# Mutational analysis of a nanobody designed against HPr

The target is HPr, the phosphocarrier protein of the bacterial sugar phosphotransferase system.

Target sequence: MPQTSLNLVNPLGLHARAASKFVNLAKTFESDVQLGKGDTDADGKSIMSVMLLAAPVGSEVRLSVTGPDEDEAFAALKDLIEQGFGELD

Starting nanobody (VHH) sequence: DVQLVESGGGLVQPGGSLRLSCVASGFKFEYYVMGWVRQAPGKGLEWVSDIVDEDHIFYADSVKGRFAISRDNAKNTLYLQMNRLKPEDTAVYYCARHSIPAVGGIIPPGTIAGQGTQVTVSS

Co-folded model of the target and the binder:
Amino acid sequence: MPQTSLNLVNPLGLHARAASKFVNLAKTFESDVQLGKGDTDADGKSIMSVMLLAAPVGSEVRLSVTGPDEDEAFAALKDLIEQGFGELD
Amino acid sequence: DVQLVESGGGLVQPGGSLRLSCVASGFKFEYYVMGWVRQAPGKGLEWVSDIVDEDHIFYADSVKGRFAISRDNAKNTLYLQMNRLKPEDTAVYYCARHSIPAVGGIIPPGTIAGQGTQVTVSS
Repeated sequence: MPQTSLNLVNPLGLHARAASKFVNLAKTFESDVQLGKGDTDADGKSIMSVMLLAAPVGSEVRLSVTGPDEDEAFAALKDLIEQGFGELD
Repeated sequence: DVQLVESGGGLVQPGGSLRLSCVASGFKFEYYVMGWVRQAPGKGLEWVSDIVDEDHIFYADSVKGRFAISRDNAKNTLYLQMNRLKPEDTAVYYCARHSIPAVGGIIPPGTIAGQGTQVTVSS
């Protein structure tokens, strides 16, 4: 079960477009995806749960992935977060 | 400055259709949840529909199957296709920009709405 903590680096944080990119990528994998902030964990395949984290730039989020393709899914989702969801200038 | 300009309202018979448009300016349109809320005479605001993107669209139960929300990010424009209109759909319809979805009827703090467009469904 790969897991890590990451800080959001894009200016708007986990807003609509960023959340959509995360959820759409997560849905391409069979593994379960969890994205957490503070005491709250979200189903990473649920756009509503992810957006309700309301994580601003600089927030620490926890990524964990469990399932048949967990290594591939973890790597892809971690990279998406580190690249700021394609919103870095 | 943020602007949302609605159009397409009017008077229509029950069973008819209307298409609402909302042109947005002053912000990165594709970065936000967009949606429609409405206010019937003498009532509070009612959430109608939200769109994040083509894969994440939400409707109130009262309009599901009759209304279709869409957005064109290249034109900064939000649409609401309203079919099989009922007298109960009579309201001022507001285009809204949300920071998080309004699904469940709770309008988020910081929501920005336009001036509204009147829809009247009457024989």

The site on HPr spans helical residues, including R17, S20, N24, K27 and the hydrophobic I47, M48, M51 and L52, and loop residues such as L12, H15 and A16. Target residues are marked HPr below; all others belong to the nanobody, which is numbered sequentially. All structures and binding outcomes come from computational prediction, not measurement.

## D55E/H56N

In the starting design, D55 grazes HPr N24, while H56 hydrogen-bonds to HPr K27 and rests against HPr I47. In the presence of D55E/H56N, predicted binding appears essentially unaffected, and the starting design remains the current lead. E55 and N56 keep these contacts except the hydrogen bond, which seems dispensable here.

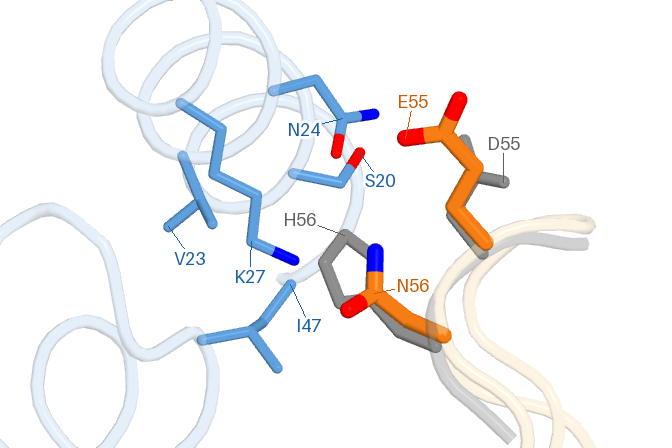
D55E/H56N near HPr N24, K27 and I47, with old side chains gray, new ones orange and target residues blue. The close-ups each come from a single predicted structure, whose polar contacts are dashed; the text follows the consensus of the predictions, so the two can differ.

## Y31R/D53N

Y31 lies against HPr L12, H15, R17 and E87, with a backbone hydrogen bond to HPr H15; D53 hydrogen-bonds to HPr S20. Variant Y31R/D53N shows a loss of predicted affinity and cannot be placed reliably. An arginine beside HPr R17 may be repelled, although either mutation could be responsible.

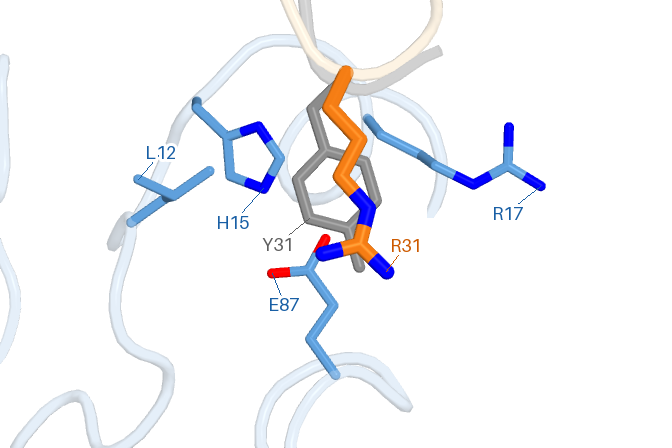
Y31R beside HPr L12, H15, R17 and E87.

## V52A/H56M

V52A shortens a side chain touching HPr A16, and H56M replaces the hydrogen-bond partner of HPr K27. The variant is predicted to associate less readily than the current lead. No dependable pose emerges, but lost packing at 52 and lost polarity at 56 are both plausible causes.

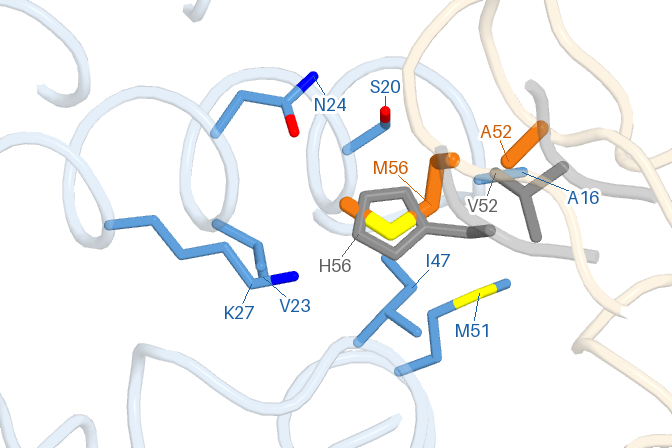
V52A/H56M near HPr A16, K27, I47 and M51.

## H56I

H56I alone puts a branched hydrocarbon where histidine meets HPr K27 and I47. With it in place, modelled binding is weaker and the pose uncertain. Since asparagine is tolerated alongside D55E, the problem is probably isoleucine's shape or lack of polarity rather than the missing hydrogen bond.

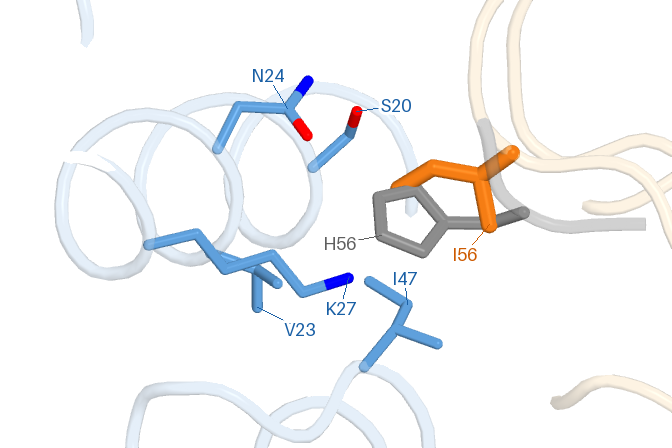
H56I among HPr S20, V23, N24, K27 and I47.

## Y32A/V103I

Y32 lightly contacts HPr L12 and A16, and V103 rests on HPr M48. Compared with the current lead, Y32A/V103I produces looser predicted binding. Without a reliable pose, the contacts cannot explain whether the missing ring or the added bulk matters.

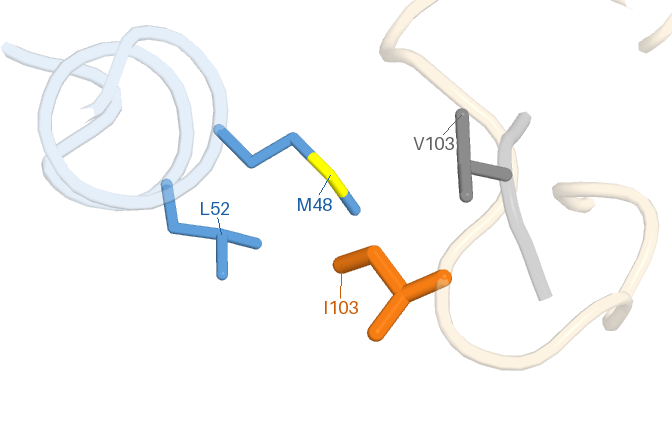
V103I beside HPr M48 and L52.

## V33L

V33L lengthens a hydrophobic side chain lying against HPr M51. In its presence, predicted binding appears enhanced, and the variant becomes the current lead.

L33 keeps that contact. Y31 gains a hydrogen bond between its backbone and that of HPr R17, while H56 meets HPr S20 and loses its bond to HPr K27. Leucine's extra reach may thus seat the nanobody differently.

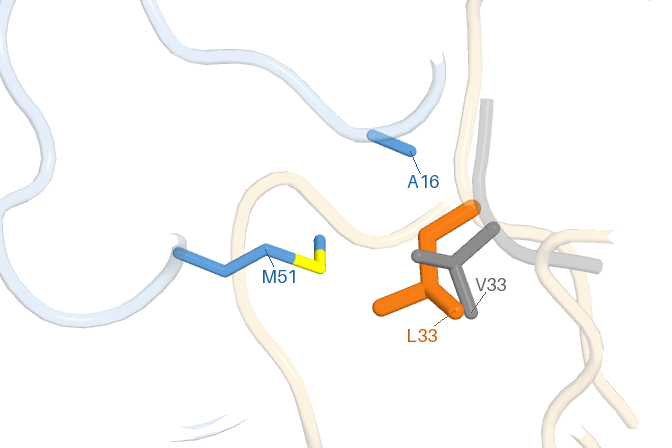
V33L beside HPr A16 and M51.

## L33V/D55N/V103K

In the current lead, L33 contacts HPr M51, D55 grazes HPr N24, and V103 meets HPr L52. Variant L33V/D55N/V103K loses predicted affinity.

N55 and D53 both hydrogen-bond to HPr N24, and H56 regains its bond to HPr K27. V33 still meets HPr M51, but K103 finds no stable partner. The added bonds apparently fail to offset poorer hydrophobic packing.

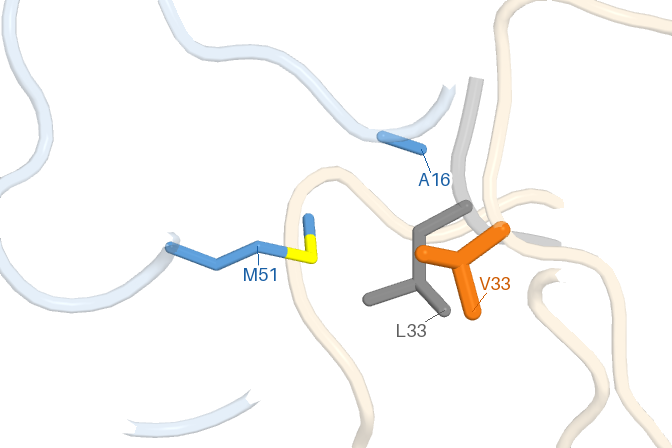
L33V beside HPr A16 and M51.

## Y31T/V52I/D53S

Y31T/V52I/D53S replaces the tyrosine spanning HPr L12, H15, R17 and E87, the valine against HPr A16 and I47, and the aspartate bonded to HPr S20. The variant is predicted to associate far less readily and has no reliable pose. Losing the broad aromatic surface is a plausible cause, though it is not isolated.

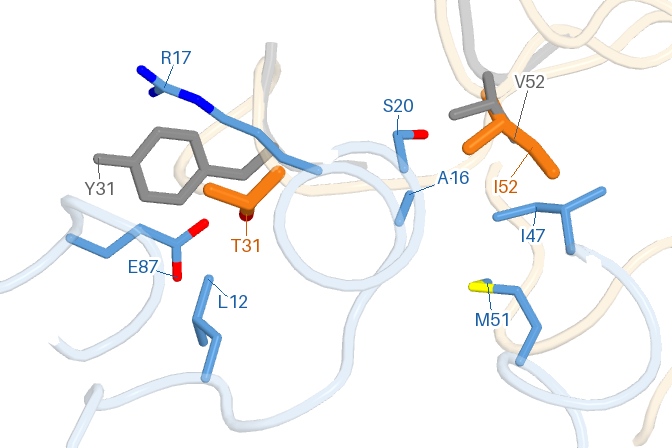
Y31T/V52I near HPr L12, A16, R17, I47 and E87.

## H56Y/S99W

H56 lies against HPr S20 and I47, whereas S99 has no consistent partner. With H56Y/S99W in place, modelled binding is stronger, and both mutations are carried forward.

Y56 keeps histidine's contacts, adds packing against HPr N24, and hydrogen-bonds to HPr N24 and K27. A ring tipped with a hydroxyl seems well suited to this partly polar patch. W99 covers HPr L12 and H15 and takes over from Y31 the backbone hydrogen bond to HPr H15. Either mutation could contribute.

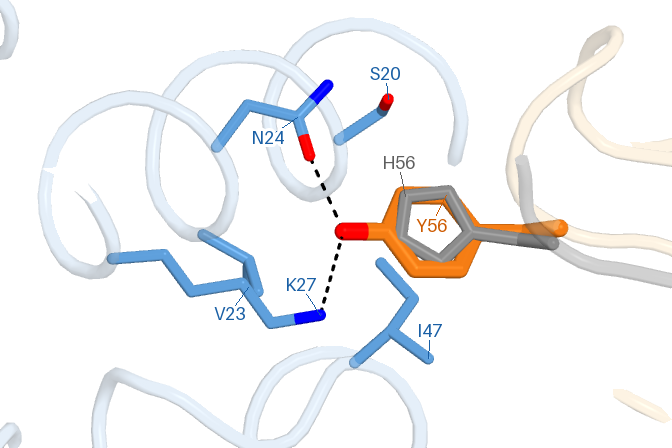
H56Y among HPr S20, V23, N24, K27 and I47.

## L33Y/F58I/I100L

L33 and F58 rest on HPr M51 and M48, respectively, while I100 skims HPr M51, L52 and A54. Relative to the current lead, L33Y/F58I/I100L produces far looser predicted binding. The pose is unresolved, but reshaping three side chains may spoil the fit to this hydrophobic surface.

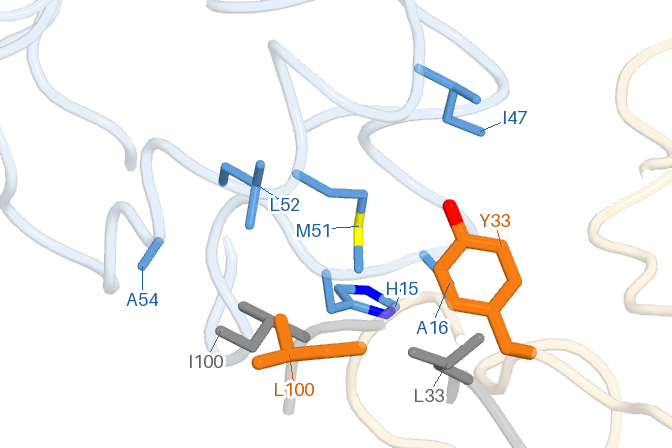
L33Y/I100L near HPr A16, M51, L52 and A54.

## F58I

F58I alone removes the aromatic ring lying on HPr M48. In its presence, predicted binding appears greatly diminished. I58 only brushes the methionine, and Y56 loses its packing against HPr S20 and N24.

Methionine interacts favorably with aromatic faces, which the shorter isoleucine probably cannot mimic. This mutation could account for much of the preceding variant's loss.

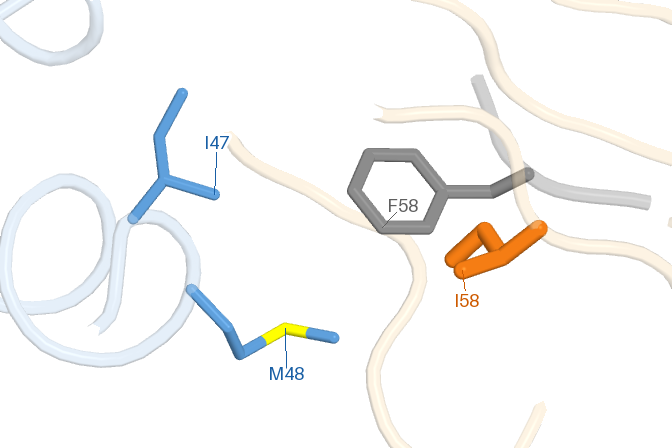
F58I beside HPr I47 and M48.

## D55E/W99S

D55 now hydrogen-bonds to HPr N24, and W99 engages HPr L12 and H15. Variant D55E/W99S is roughly at parity in predicted affinity and is not adopted. E55 preserves the bond, while S99 makes no lasting contact. This suggests that Y56 supplies most of the earlier gain, unless E55 compensates for the missing tryptophan.

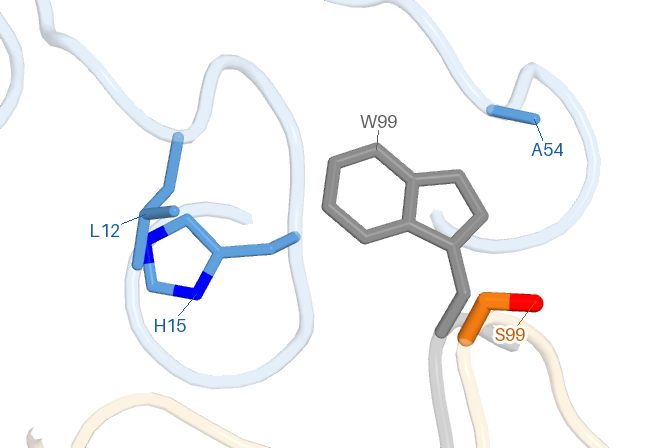
W99S near HPr L12, H15 and A54.

## V52I/A102G/V103P

V52 touches HPr A16 and M51, A102 has no regular partner, and V103 meets HPr M48. The V52I/A102G/V103P variant is predicted to associate more readily and becomes the current lead.

I52 additionally reaches HPr I47, and L33 gains a backbone hydrogen bond to HPr H15 as Y31 loses its bond to HPr R17. Fuller packing at 52 is a likely contributor, although G102 and P103, which make no stable contacts, may help by reshaping their loop.

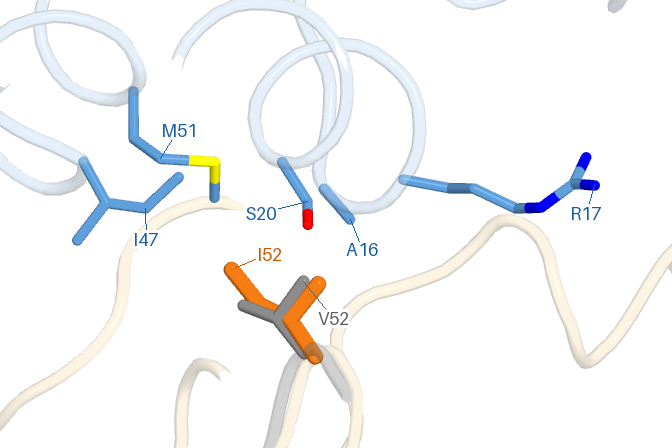
V52I among HPr A16, R17, S20, I47 and M51.

## Y56E

Y56 lies against HPr S20, N24 and I47 and hydrogen-bonds to HPr N24 and K27. With Y56E in place, modelled binding is far weaker, and no trustworthy pose results. Although glutamate could in principle pair with HPr K27, charge seems a poor substitute for the ring's packing.

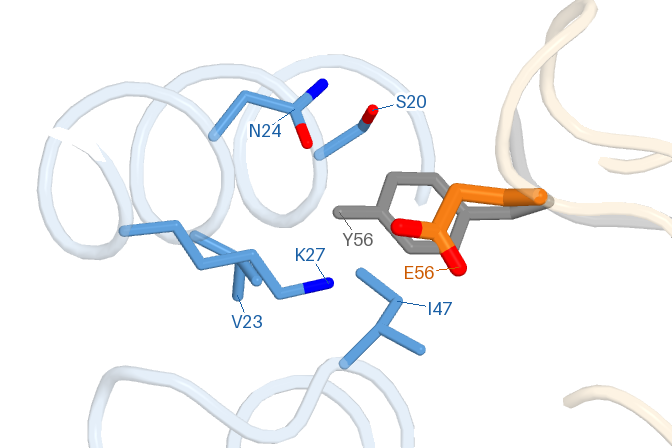
Y56E among HPr S20, V23, N24, K27 and I47.

## Y31I/I52L/P101G

Y31 contacts HPr L12, R17 and E87; I52 contacts HPr A16, I47 and M51; and P101 bridges HPr M48 and M51. Compared with the current lead, Y31I/I52L/P101G produces much looser predicted binding and an uncertain pose. Ring loss, altered branching and a more flexible loop could each contribute.

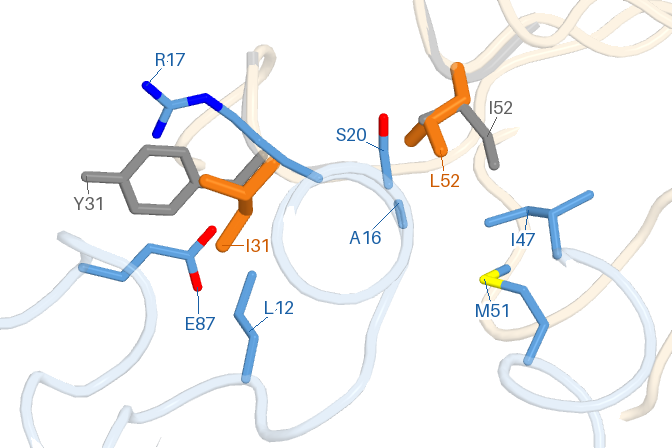
Y31I/I52L, laid onto the earlier design's pose, near HPr L12, A16, R17 and I47.

## P103S

P103 makes no persistent contact with HPr. In the presence of P103S, predicted binding appears largely unaffected, and proline is retained. Serine likewise finds no partner, and the result suggests that proline's rigidity is not required here.

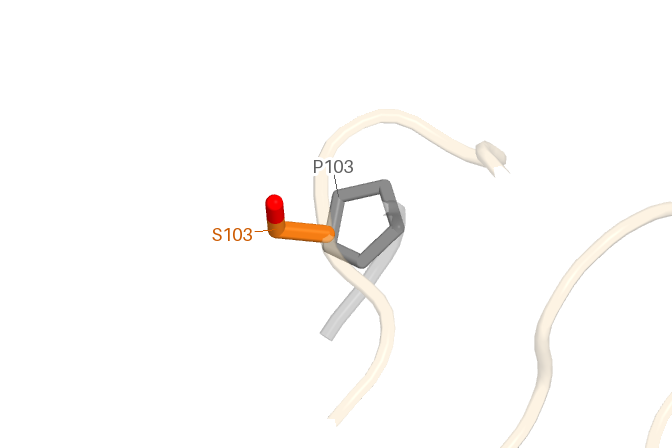
P103S, with no target residue close enough to be drawn.

## E30D/L33P/I100V

E30 grazes HPr R17, L33 makes a backbone hydrogen bond to HPr H15, and I100 rests on HPr L52. Variant E30D/L33P/I100V shows a large loss of predicted affinity.

D30 forms a salt bridge with HPr R17, P33 meets HPr A16, and V100 touches HPr M51 and L52. However, the bond at 33 disappears, and Y32 and W99 lose packing against HPr L12 and H15, respectively. Proline, which restricts the backbone and lacks an amide hydrogen, may disturb this region.

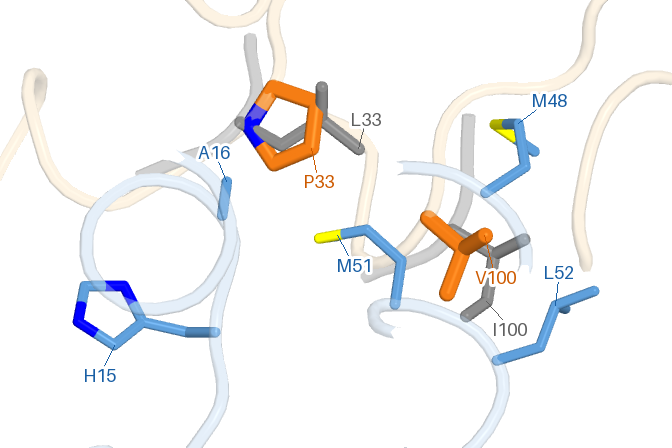
L33P/I100V near HPr H15, A16, M51 and L52.

## W99S

W99S, now made alone, removes the indole lying against HPr H15. The variant is predicted to associate less readily than the current lead. S99 merely brushes HPr M51, and the backbone hydrogen bond to HPr H15 passes from L33 to Y31. Because the same mutation is tolerated earlier with D55E, tryptophan's value seems to depend on the surrounding sequence.

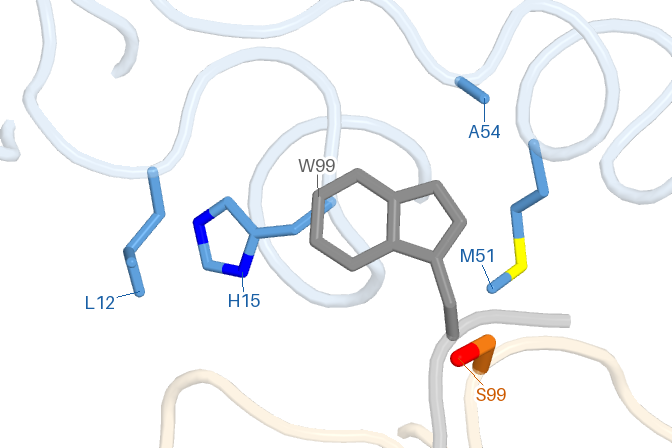
W99S near HPr L12, H15, M51 and A54.

## L33H/I52W/I100Y

L33 bonds to HPr H15, I52 fits against HPr A16, I47 and M51, and I100 touches HPr L52. With L33H/I52W/I100Y in place, modelled binding is far weaker. The complex cannot be modelled with confidence, but three new rings may overcrowd a surface suited to aliphatic side chains.

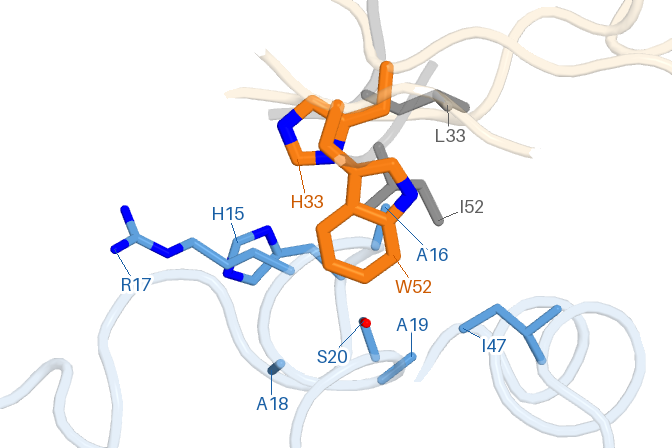
L33H/I52W near HPr H15, A16, R17, S20 and I47.

## The final design and the preferences of HPr

The best design carries V33L/V52I/H56Y/S99W/A102G/V103P. Its predicted binding is far stronger than that of the starting design, and its interface is confidently modelled.

Final sequence: DVQLVESGGGLVQPGGSLRLSCVASGFKFEYYLMGWVRQAPGKGLEWVSDIIDEDYIFYADSVKGRFAISRDNAKNTLYLQMNRLKPEDTAVYYCARHWIPGPGGIIPPGTIAGQGTQVTVSS

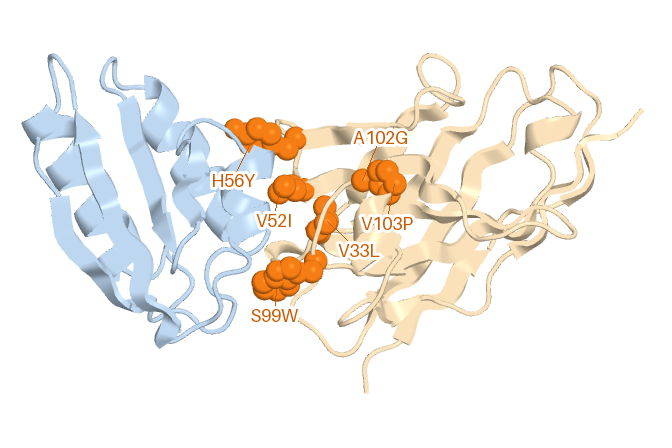
The final complex, with HPr pale blue, the nanobody pale orange and mutated side chains as orange spheres.

The predictions favor close hydrophobic packing over HPr I47, M48, M51 and L52, supplied by an aromatic F58, a medium-sized aliphatic I52, and I100 and P101. Along HPr S20, N24 and K27, they favor tyrosine at 56, which both packs and hydrogen-bonds, supported by the polar D53 and D55. Around HPr L12, H15 and R17, they favor leucine at 33 and rings at 31, 32 and 99, although positions 31 and 32 are never varied alone. K28 adds a modelled salt bridge to HPr D89, while position 103 accepts proline or serine.

The predictions disfavor isoleucine at 58 and isoleucine or glutamate at 56. Combinations that remove Y31, put proline at 33 or crowd positions 33, 52 and 100 with rings also fare poorly, and added polar contacts are not expected to make up for lost packing.